Design review: a minibinder against peptide deformylase

A cysteine in a loop, accompanied by two histidines from a helix, marks the binding site on this peptide deformylase from an unclassified member of candidate division Zixibacteria. Enzymes of this family remove the formyl group from the first methionine of new proteins.

Target sequence: MVVLPIKIYGDPVLRQRAGEIPKLDDSVVKLVSDMLETLKQENGLGLAANQVGVLKRVFVVNLSHVKEGEKPLAIINPVLVDKAGEIIGEEGCLSIPGIFEDVVRAKKVTFKGIDISGKEITIQAEDLLSRVMQHELDHLNGILFIDHLSKIKREQIDSQLNKISEKALEVKKSSLVKDSQ

Starting binder: MTELQERADEIMRAEYRAYVREKKAIEASGASEAERARLKRAAHQRFKAFRKFMRREYGIEGIFRM

Structure prediction before any mutation:
């Protein structure tokens, strides 16, 4: 298991659509394992493959640190097939550090996809799990939670977002210099 | 994380669980739909203010990172 570098706001990969996974193979199994380890290290609730620079339609969820007895979840080729209700709640993102804002999501969702064994699964989720799964599906479509904010709220965080992307670019340039030496 | 940050993070998780219990109690009350909505909004705003305080004072990122 390897902890993968998380891509930060400003990286173009976060705006790209992840591609369907046509066949579950050892590379996908390894990716899921590495994503779950990365998510555990970050104490995060969810992680999409786009956030680790991989454009494959898979995301992972781990609510165990806020809901006792919850098991980690991985879903391959996820599809939202039904939704109901609305709930407002605060969201943040591992790829957008330091920003937390209220987002309206469907209160209940039904997802279909494939589990890590290759079996078709249906997941009915509500409240926090529903929110996390919708957030991660958005990542697979190049959508960030800040896209759901009102115009006023989005403008209010613009300076913070610029600082995040400038800092991320500085780190990336530093890594390239070290590698070239 | 530091030992202080770990303790602050645990307090935040406990407050989240208390916040969830409060919302469930509001839903189970005999109050009108409008009053339940008002109470849930107030609980949400209190918890949000608590999270902002904890992040500012202890540098923890919070529990809603996705």
């Amino acid at each position: 298991m390897v902890v993968l570098p998380i891509k930060i706001y400003g990286d173009p990969v976060l705006r790209q659509r992840a591609g369907e996974i046509p066949k579950l193979d050892d590379s996908v199994v390894k990716l899921v394992s590495d994503m779950l380890e990365t998510l555990k290290q970050e104490n995060g609730l969810g992680l999409a493959a786009n956030q680790v620079g991989v454009l494959k339609r898979v995301f992972v969820v781990n609510l165990s640190h806020v809901k006792e007895g919850e098991k980690p979840l991985a879903i391959i080729n996820p599809v939202l097939v039904d939704k109901a209700g609305e709930i407002i709640g605060e969201e943040g993102c591992l790829s957008i550090p330091g920003i937390f804002e209220d987002v309206v999501r469907a209160k209940k969702v039904t997802f279909k996809g494939i589990d890590i064994s290759g079996k078709e699964i249906t997941i009915q989720a509500e409240d926090l799990l529903s929110r996390v799964m919708q957030h991660e599906l958005d990542h697979l479509n190049g959508i960030l939670f800040i896209d759901h904010l009102s115009k006023i709220k989005r403008e209010q965080i613009d300076s913070q977002l610029n600082k995040i992307s400038e800092k991320a670019l500085e780190v990336k340039k530093s890594s390239l210099v070290k590698d070239s030496q | 994380m530091t030992e202080l940050q770990e303790r602050a993070d645990e307090i935040m998780r406990a407050e989240y669980r208390a916040y969830v219990r409060e919302k469930k109690a509001i839903e189970a009350s005999g109050a009108s739909e409008a009053e339940r909505a008002r109470l849930k909004r107030a609980a949400h705003q209190r918890f949000k203010a608590f999270r902002k305080f904890m992040r500012r004072e202890y540098g923890i990122e919070g529990i809603f990172r996705m």

All structures here are predictions, and every shift in binding is a computer model's assessment of them, with nothing measured.

The 66-residue binder meets the target through two helices and a C-terminal loop, whose backbone hydrogen bonds to that of target L45, G92 and L94. Each mutant is made from, and compared with, the best design so far, called the parent.

1. F64Q, in the binder's terminal loop, is predicted to be harmful. The parent's phenylalanine rests against target E90 and L128 while its backbone pairs with target G92. With glutamine, the binder cannot be placed reliably, so a preference for a nonpolar side chain here is only an inference.

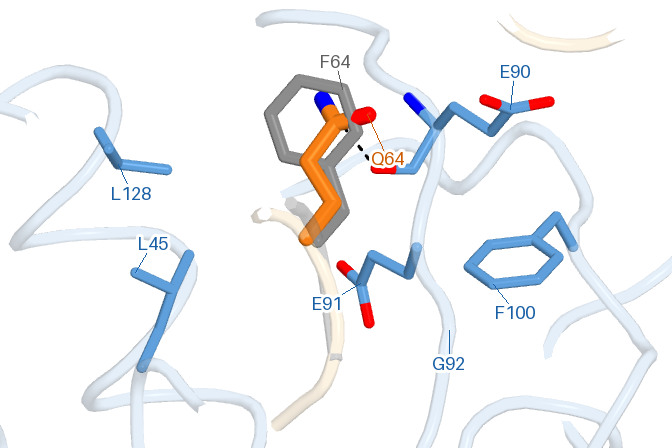
F64Q near target E90, G92 and L128, with the old side chain in gray, the new one in orange and target residues in blue. Throughout, dashed lines are the polar contacts of just the one model drawn; the text follows the consensus of the predictions, so the two can differ.

2. R13Q, in the first helix, has a negative predicted effect. Arginine and glutamine both lie against target H65 and hydrogen bond to its backbone, so the contacts do not explain the loss. Arginine's charge or longer reach may matter.

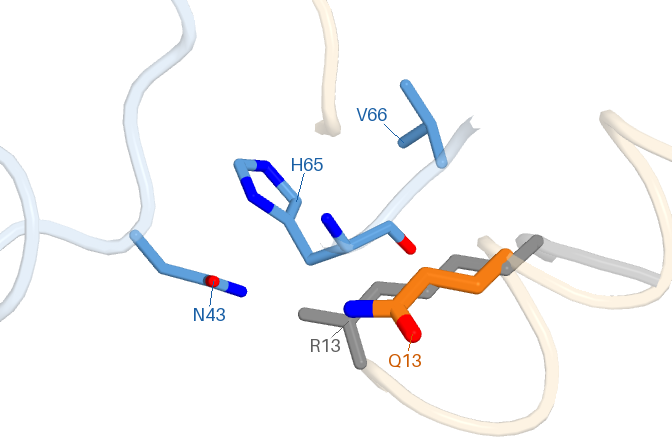
R13Q beside target N43, H65 and V66.

3. R13M and F64R together are predicted to be very harmful. Methionine cannot reproduce arginine's hydrogen bond to target H65, and position 64 gains a charge where a ring meets target L128 in the parent. The mutant's placement is uncertain, and the blame cannot be divided between the changes.

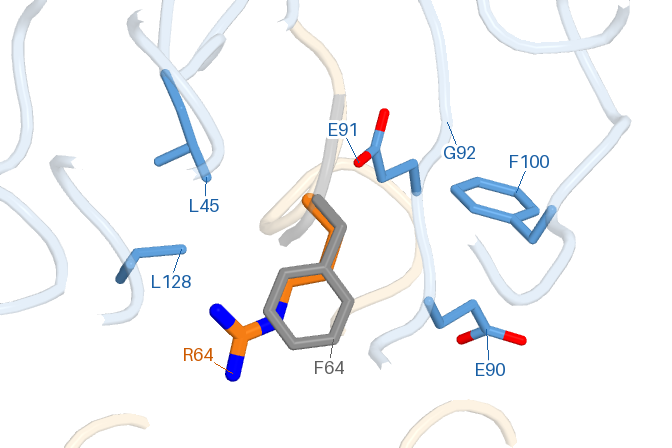
F64R among target L45, E90, G92, F100 and L128.

4. For R55P, in the second helix, the predicted effect is strongly negative. The parent's arginine leans on target F100, whereas the mutant yields no dependable binding arrangement. Proline lacks the backbone NH that a helix needs, so it probably distorts the segment leading into the terminal loop.

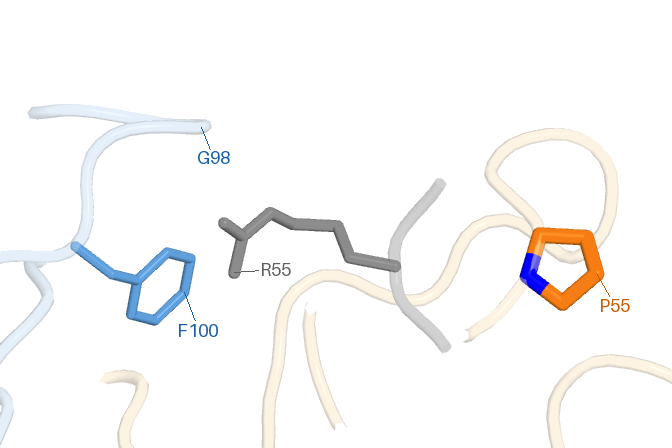
R55P laid onto the parent's pose, with target G98 and F100.

5. R51M in the second helix and E61D in the loop are jointly predicted to be very helpful. Binder R51 forms a salt bridge with target E90 and touches F100; methionine only grazes E90, and binder R55 takes over the bridge. The shorter D61 keeps the hydrogen bond to the backbone of target G98 and adds contact with F100. Removing one of two neighboring arginines may let the other pair better, but this mutant alone cannot separate the changes. It becomes the parent.

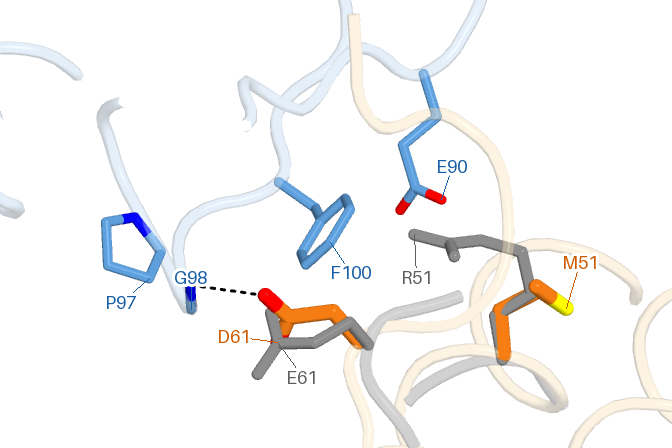
R51M and E61D with target E90, P97, G98 and F100.

6. Combining R55M with M66H has a strongly negative predicted effect. In the parent, R55 pairs with target E90, and the terminal M66 sits among target L45, E91, R131, V132 and H135. No trustworthy pose emerges for the mutant. A rigid, polar histidine may suit that pocket less well than flexible methionine, though the charge at position 55 is removed at the same time.

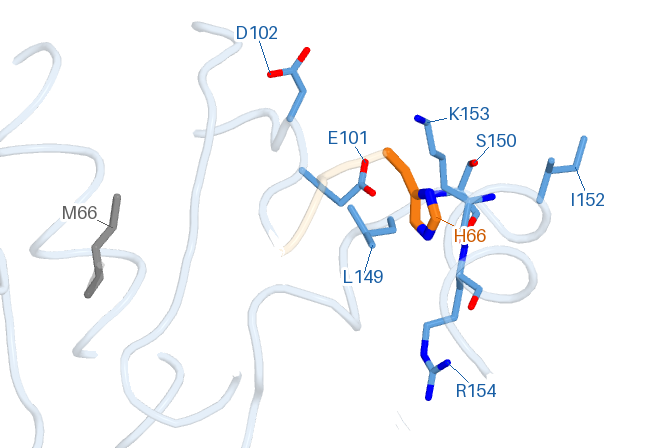
M66H laid onto the parent's pose, with target E101, D102, L149, I152 and K153.

7. R65Y, in the loop, is predicted to be harmful. Tyrosine keeps the backbone pairing with target L45, trades a hydrogen bond to the backbone of target E42 for one to G98, and adds contact with G92, C93 and P97. Meanwhile, binder D61 loses its bond to target G98, and binder M66 loses those to target Q51 and L94. The ring may fit only by shifting the loop, although no single lost bond is shown to be the cause.

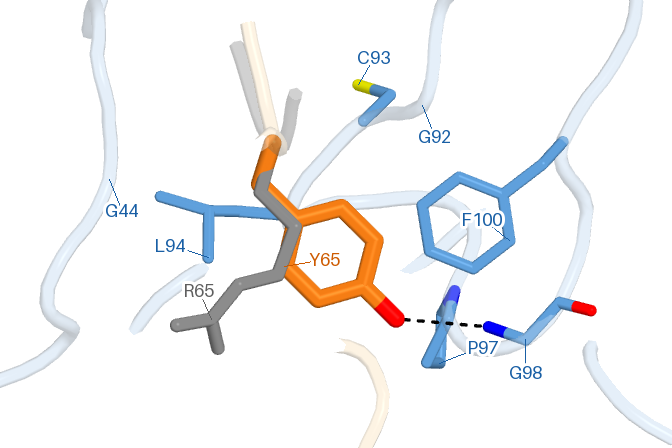
R65Y with target G92, C93, L94, P97, G98 and F100.

8. The predicted effect of D61Y is strongly negative. Aspartate bonds to the backbone of target G98 and lies against F100, whereas tyrosine merely brushes F100. A plausible reading is that this part of the loop cannot accommodate a large aromatic ring.

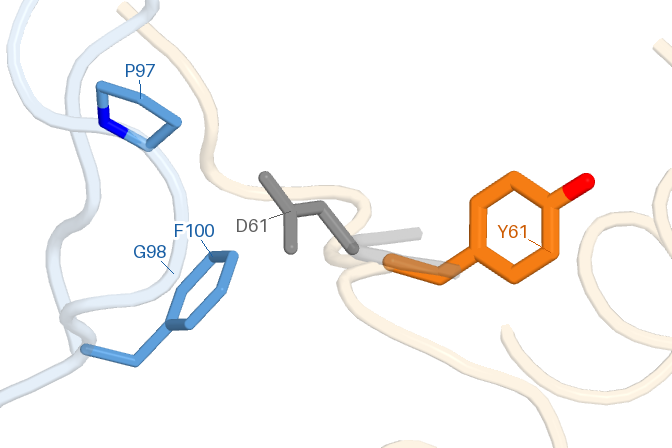
D61Y beside target P97, G98 and F100.

9. H44N, in the second helix, paired with M66D is predicted to be very harmful. The parent's H44 hydrogen bonds to target D102, and its M66 occupies the pocket lined by target L45 and V132. The mutant's pose is too uncertain to read. Burying a short, charged aspartate there is likely costly, but H44N may contribute too.

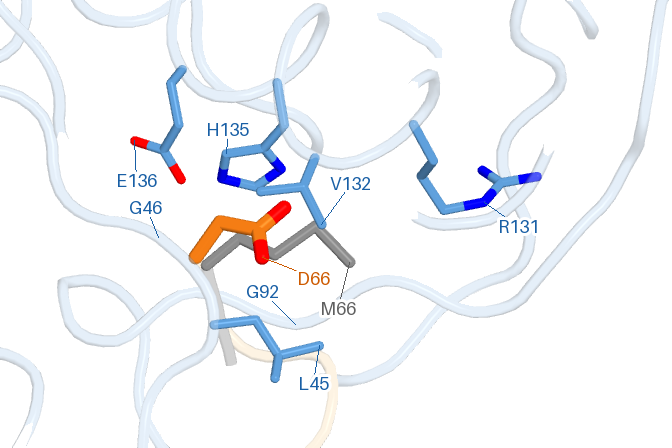
M66D among target L45, R131, V132, H135 and E136.

10. R55M alone has a negative predicted effect. Methionine still meets target F100 but cannot form the salt bridge with E90. Binder F64 gains contact with target L45 and E90, while binder H44 loses its hydrogen bond to target D102, binder K48 its packing there, and binder M66 its bond to target H135. Arginine may therefore help seat the second helix. The loss is smaller than in mutant 6, suggesting that M66H carries its own cost.

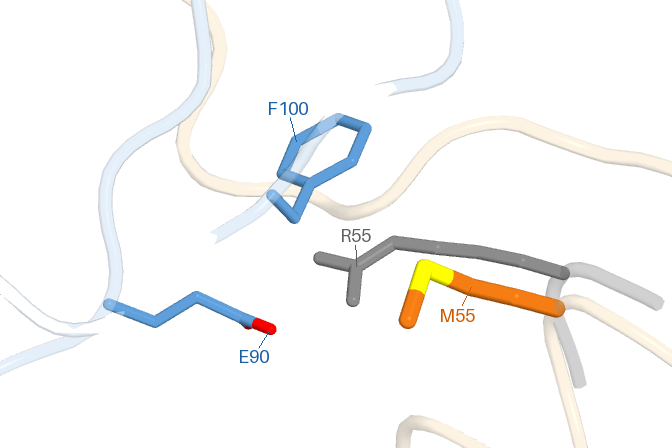
R55M with target E90 and F100.

11. F64L is predicted to be helpful. Leucine preserves the backbone pairing with target G92 but gives up the ring's contact with L128, and binder M66 loses its bonds to target Q51 and L94. These contacts do not account for the gain; a smaller side chain that is still nonpolar may simply fit more easily. This mutant becomes the parent, retaining M51 and D61.

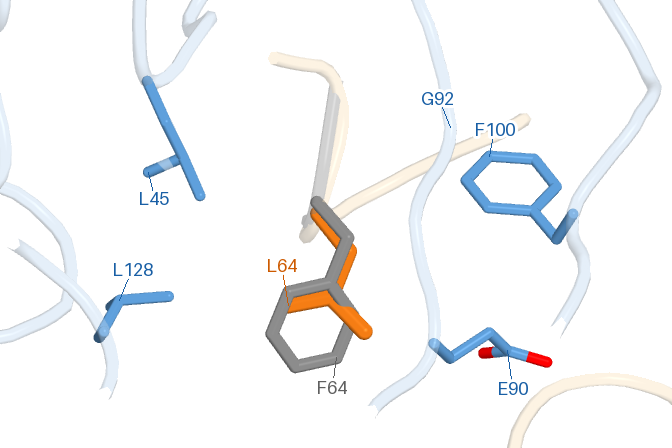
F64L among target L45, E90, G92, F100 and L128.

12. D61E, which restores the starting residue, is predicted to be harmless, with no clear gain. Glutamate keeps the bond to target G98 and the contact with F100, and also reaches P97. This points to R51M as the likelier source of the gain in mutant 5, although the background now includes L64. The parent keeps D61.

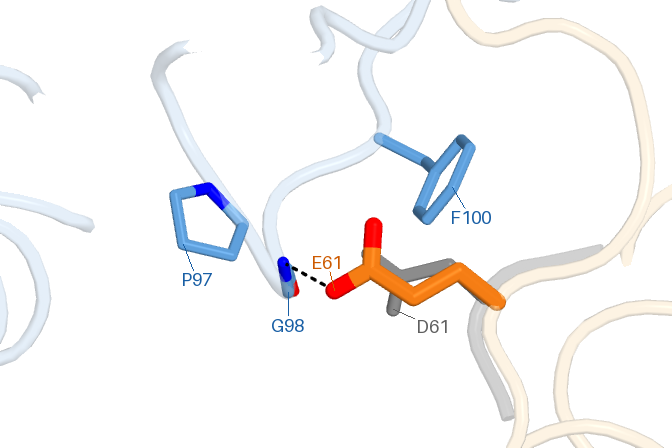
D61E beside target P97, G98 and F100.

13. For D9L, in the first helix, the predicted effect is positive. Aspartate has no lasting contact with the target, whereas leucine settles against target N43. Binder R13 gains a hydrogen bond to that same asparagine and loses contact with target V66. The benefit plausibly comes from this added patch of interface, and L9 is carried forward in the new parent.

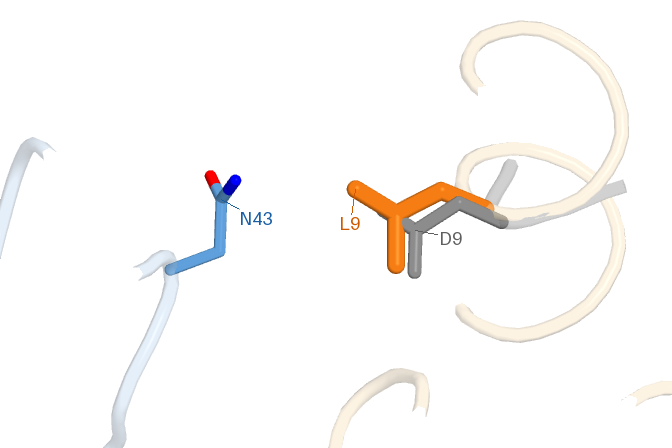
D9L beside target N43.

14. D61L has a roughly neutral predicted effect. Leucine only skims target P97, G98 and F100, and the hydrogen bond to G98 disappears. Binder L9 and I63 lose contact with target N43 and V66, respectively, and binder R55 loses its salt bridge. In possible compensation, binder K48 meets target E90 and binder M66 regains its backbone bond to target L94. Neither the G98 bond nor the R55 bridge appears indispensable in this setting. The parent stays as it is.

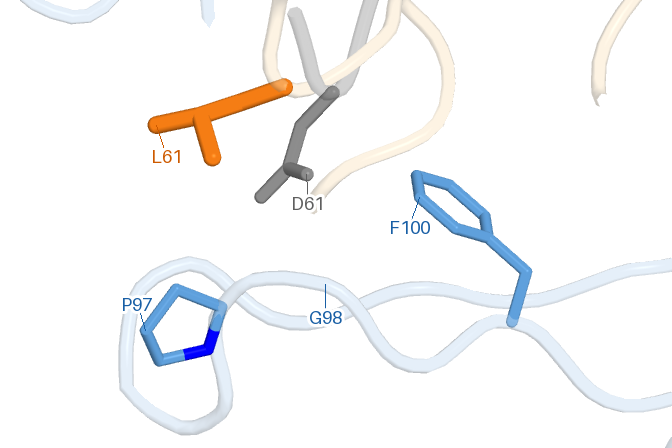
D61L beside target P97, G98 and F100.

15. R65T is predicted to be harmless, leaving binding about level. Threonine drops the hydrogen bond to target E42, but keeps the backbone pairing with L45 and the contacts with C93, L94 and F100, and adds G92. Backbone placement seems to matter more here than charge, and a small residue may preserve the loop's fit better than tyrosine does. The parent retains R65.

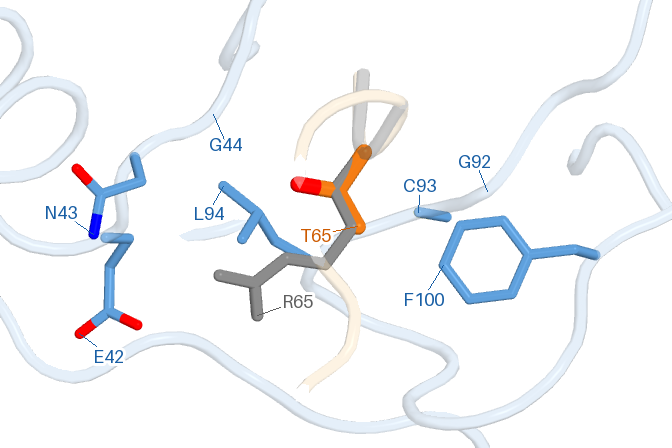
R65T with target E42, G92, C93, L94 and F100.

16. With R13P and L64P together, the predicted effect is strongly negative. In the parent, R13 bonds to target N43 and the L64 backbone pairs with target G92; the mutant has no reliably modelled position. Proline could disrupt both the first helix and the loop's backbone pairing, and neither change is tested alone.

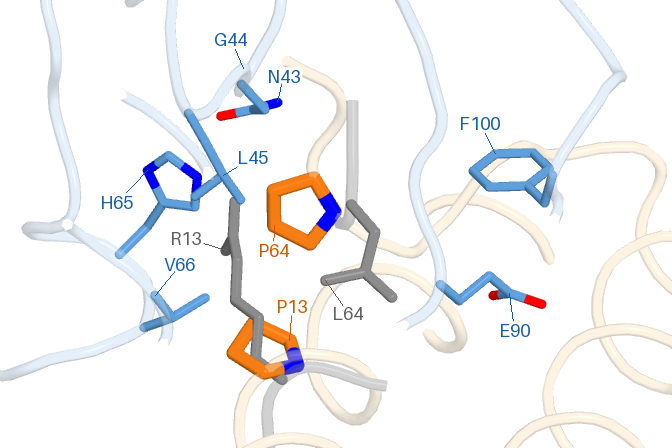
R13P and L64P with target N43, L45, H65, V66, E90 and F100.

The best design overall is mutant 13, which carries D9L, R51M, E61D and F64L. It is predicted to bind far better than the starting design, and its interface is modelled with confidence.

Final binder: MTELQERALEIMRAEYRAYVREKKAIEASGASEAERARLKRAAHQRFKAFMKFMRREYGIDGILRM

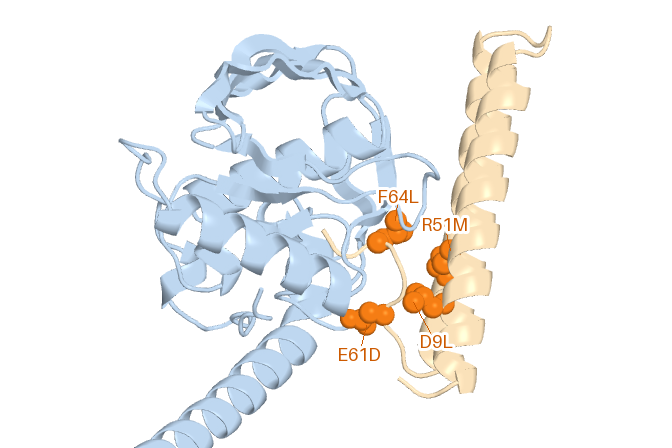
The whole final complex, with the target in pale blue, the binder in pale orange and side chains that differ from the start as orange spheres.

The predictions favor a binder whose terminal loop pairs with the backbone of target L45 and G92 and places M66 in the pocket beside target V132 and H135. Methionine is the safest choice there, although its replacements appear only alongside other changes. Binder position 64 favors a nonpolar side chain, with leucine ahead of phenylalanine. Position 65 accepts arginine or threonine, and position 61 accepts aspartate, glutamate or leucine.

On the binder's helices, the predictions favor L9 and R13 near target N43, and R55 near target E90 and F100, probably with methionine in place of a second arginine at 51. Binder H44 and K48 engage target D102, and binder Y16 covers target V66 and L128, though their individual worth is untested. The predictions argue against proline in the helices or the paired loop, tyrosine at 61 or 65, and polar or charged side chains at 64 or 66.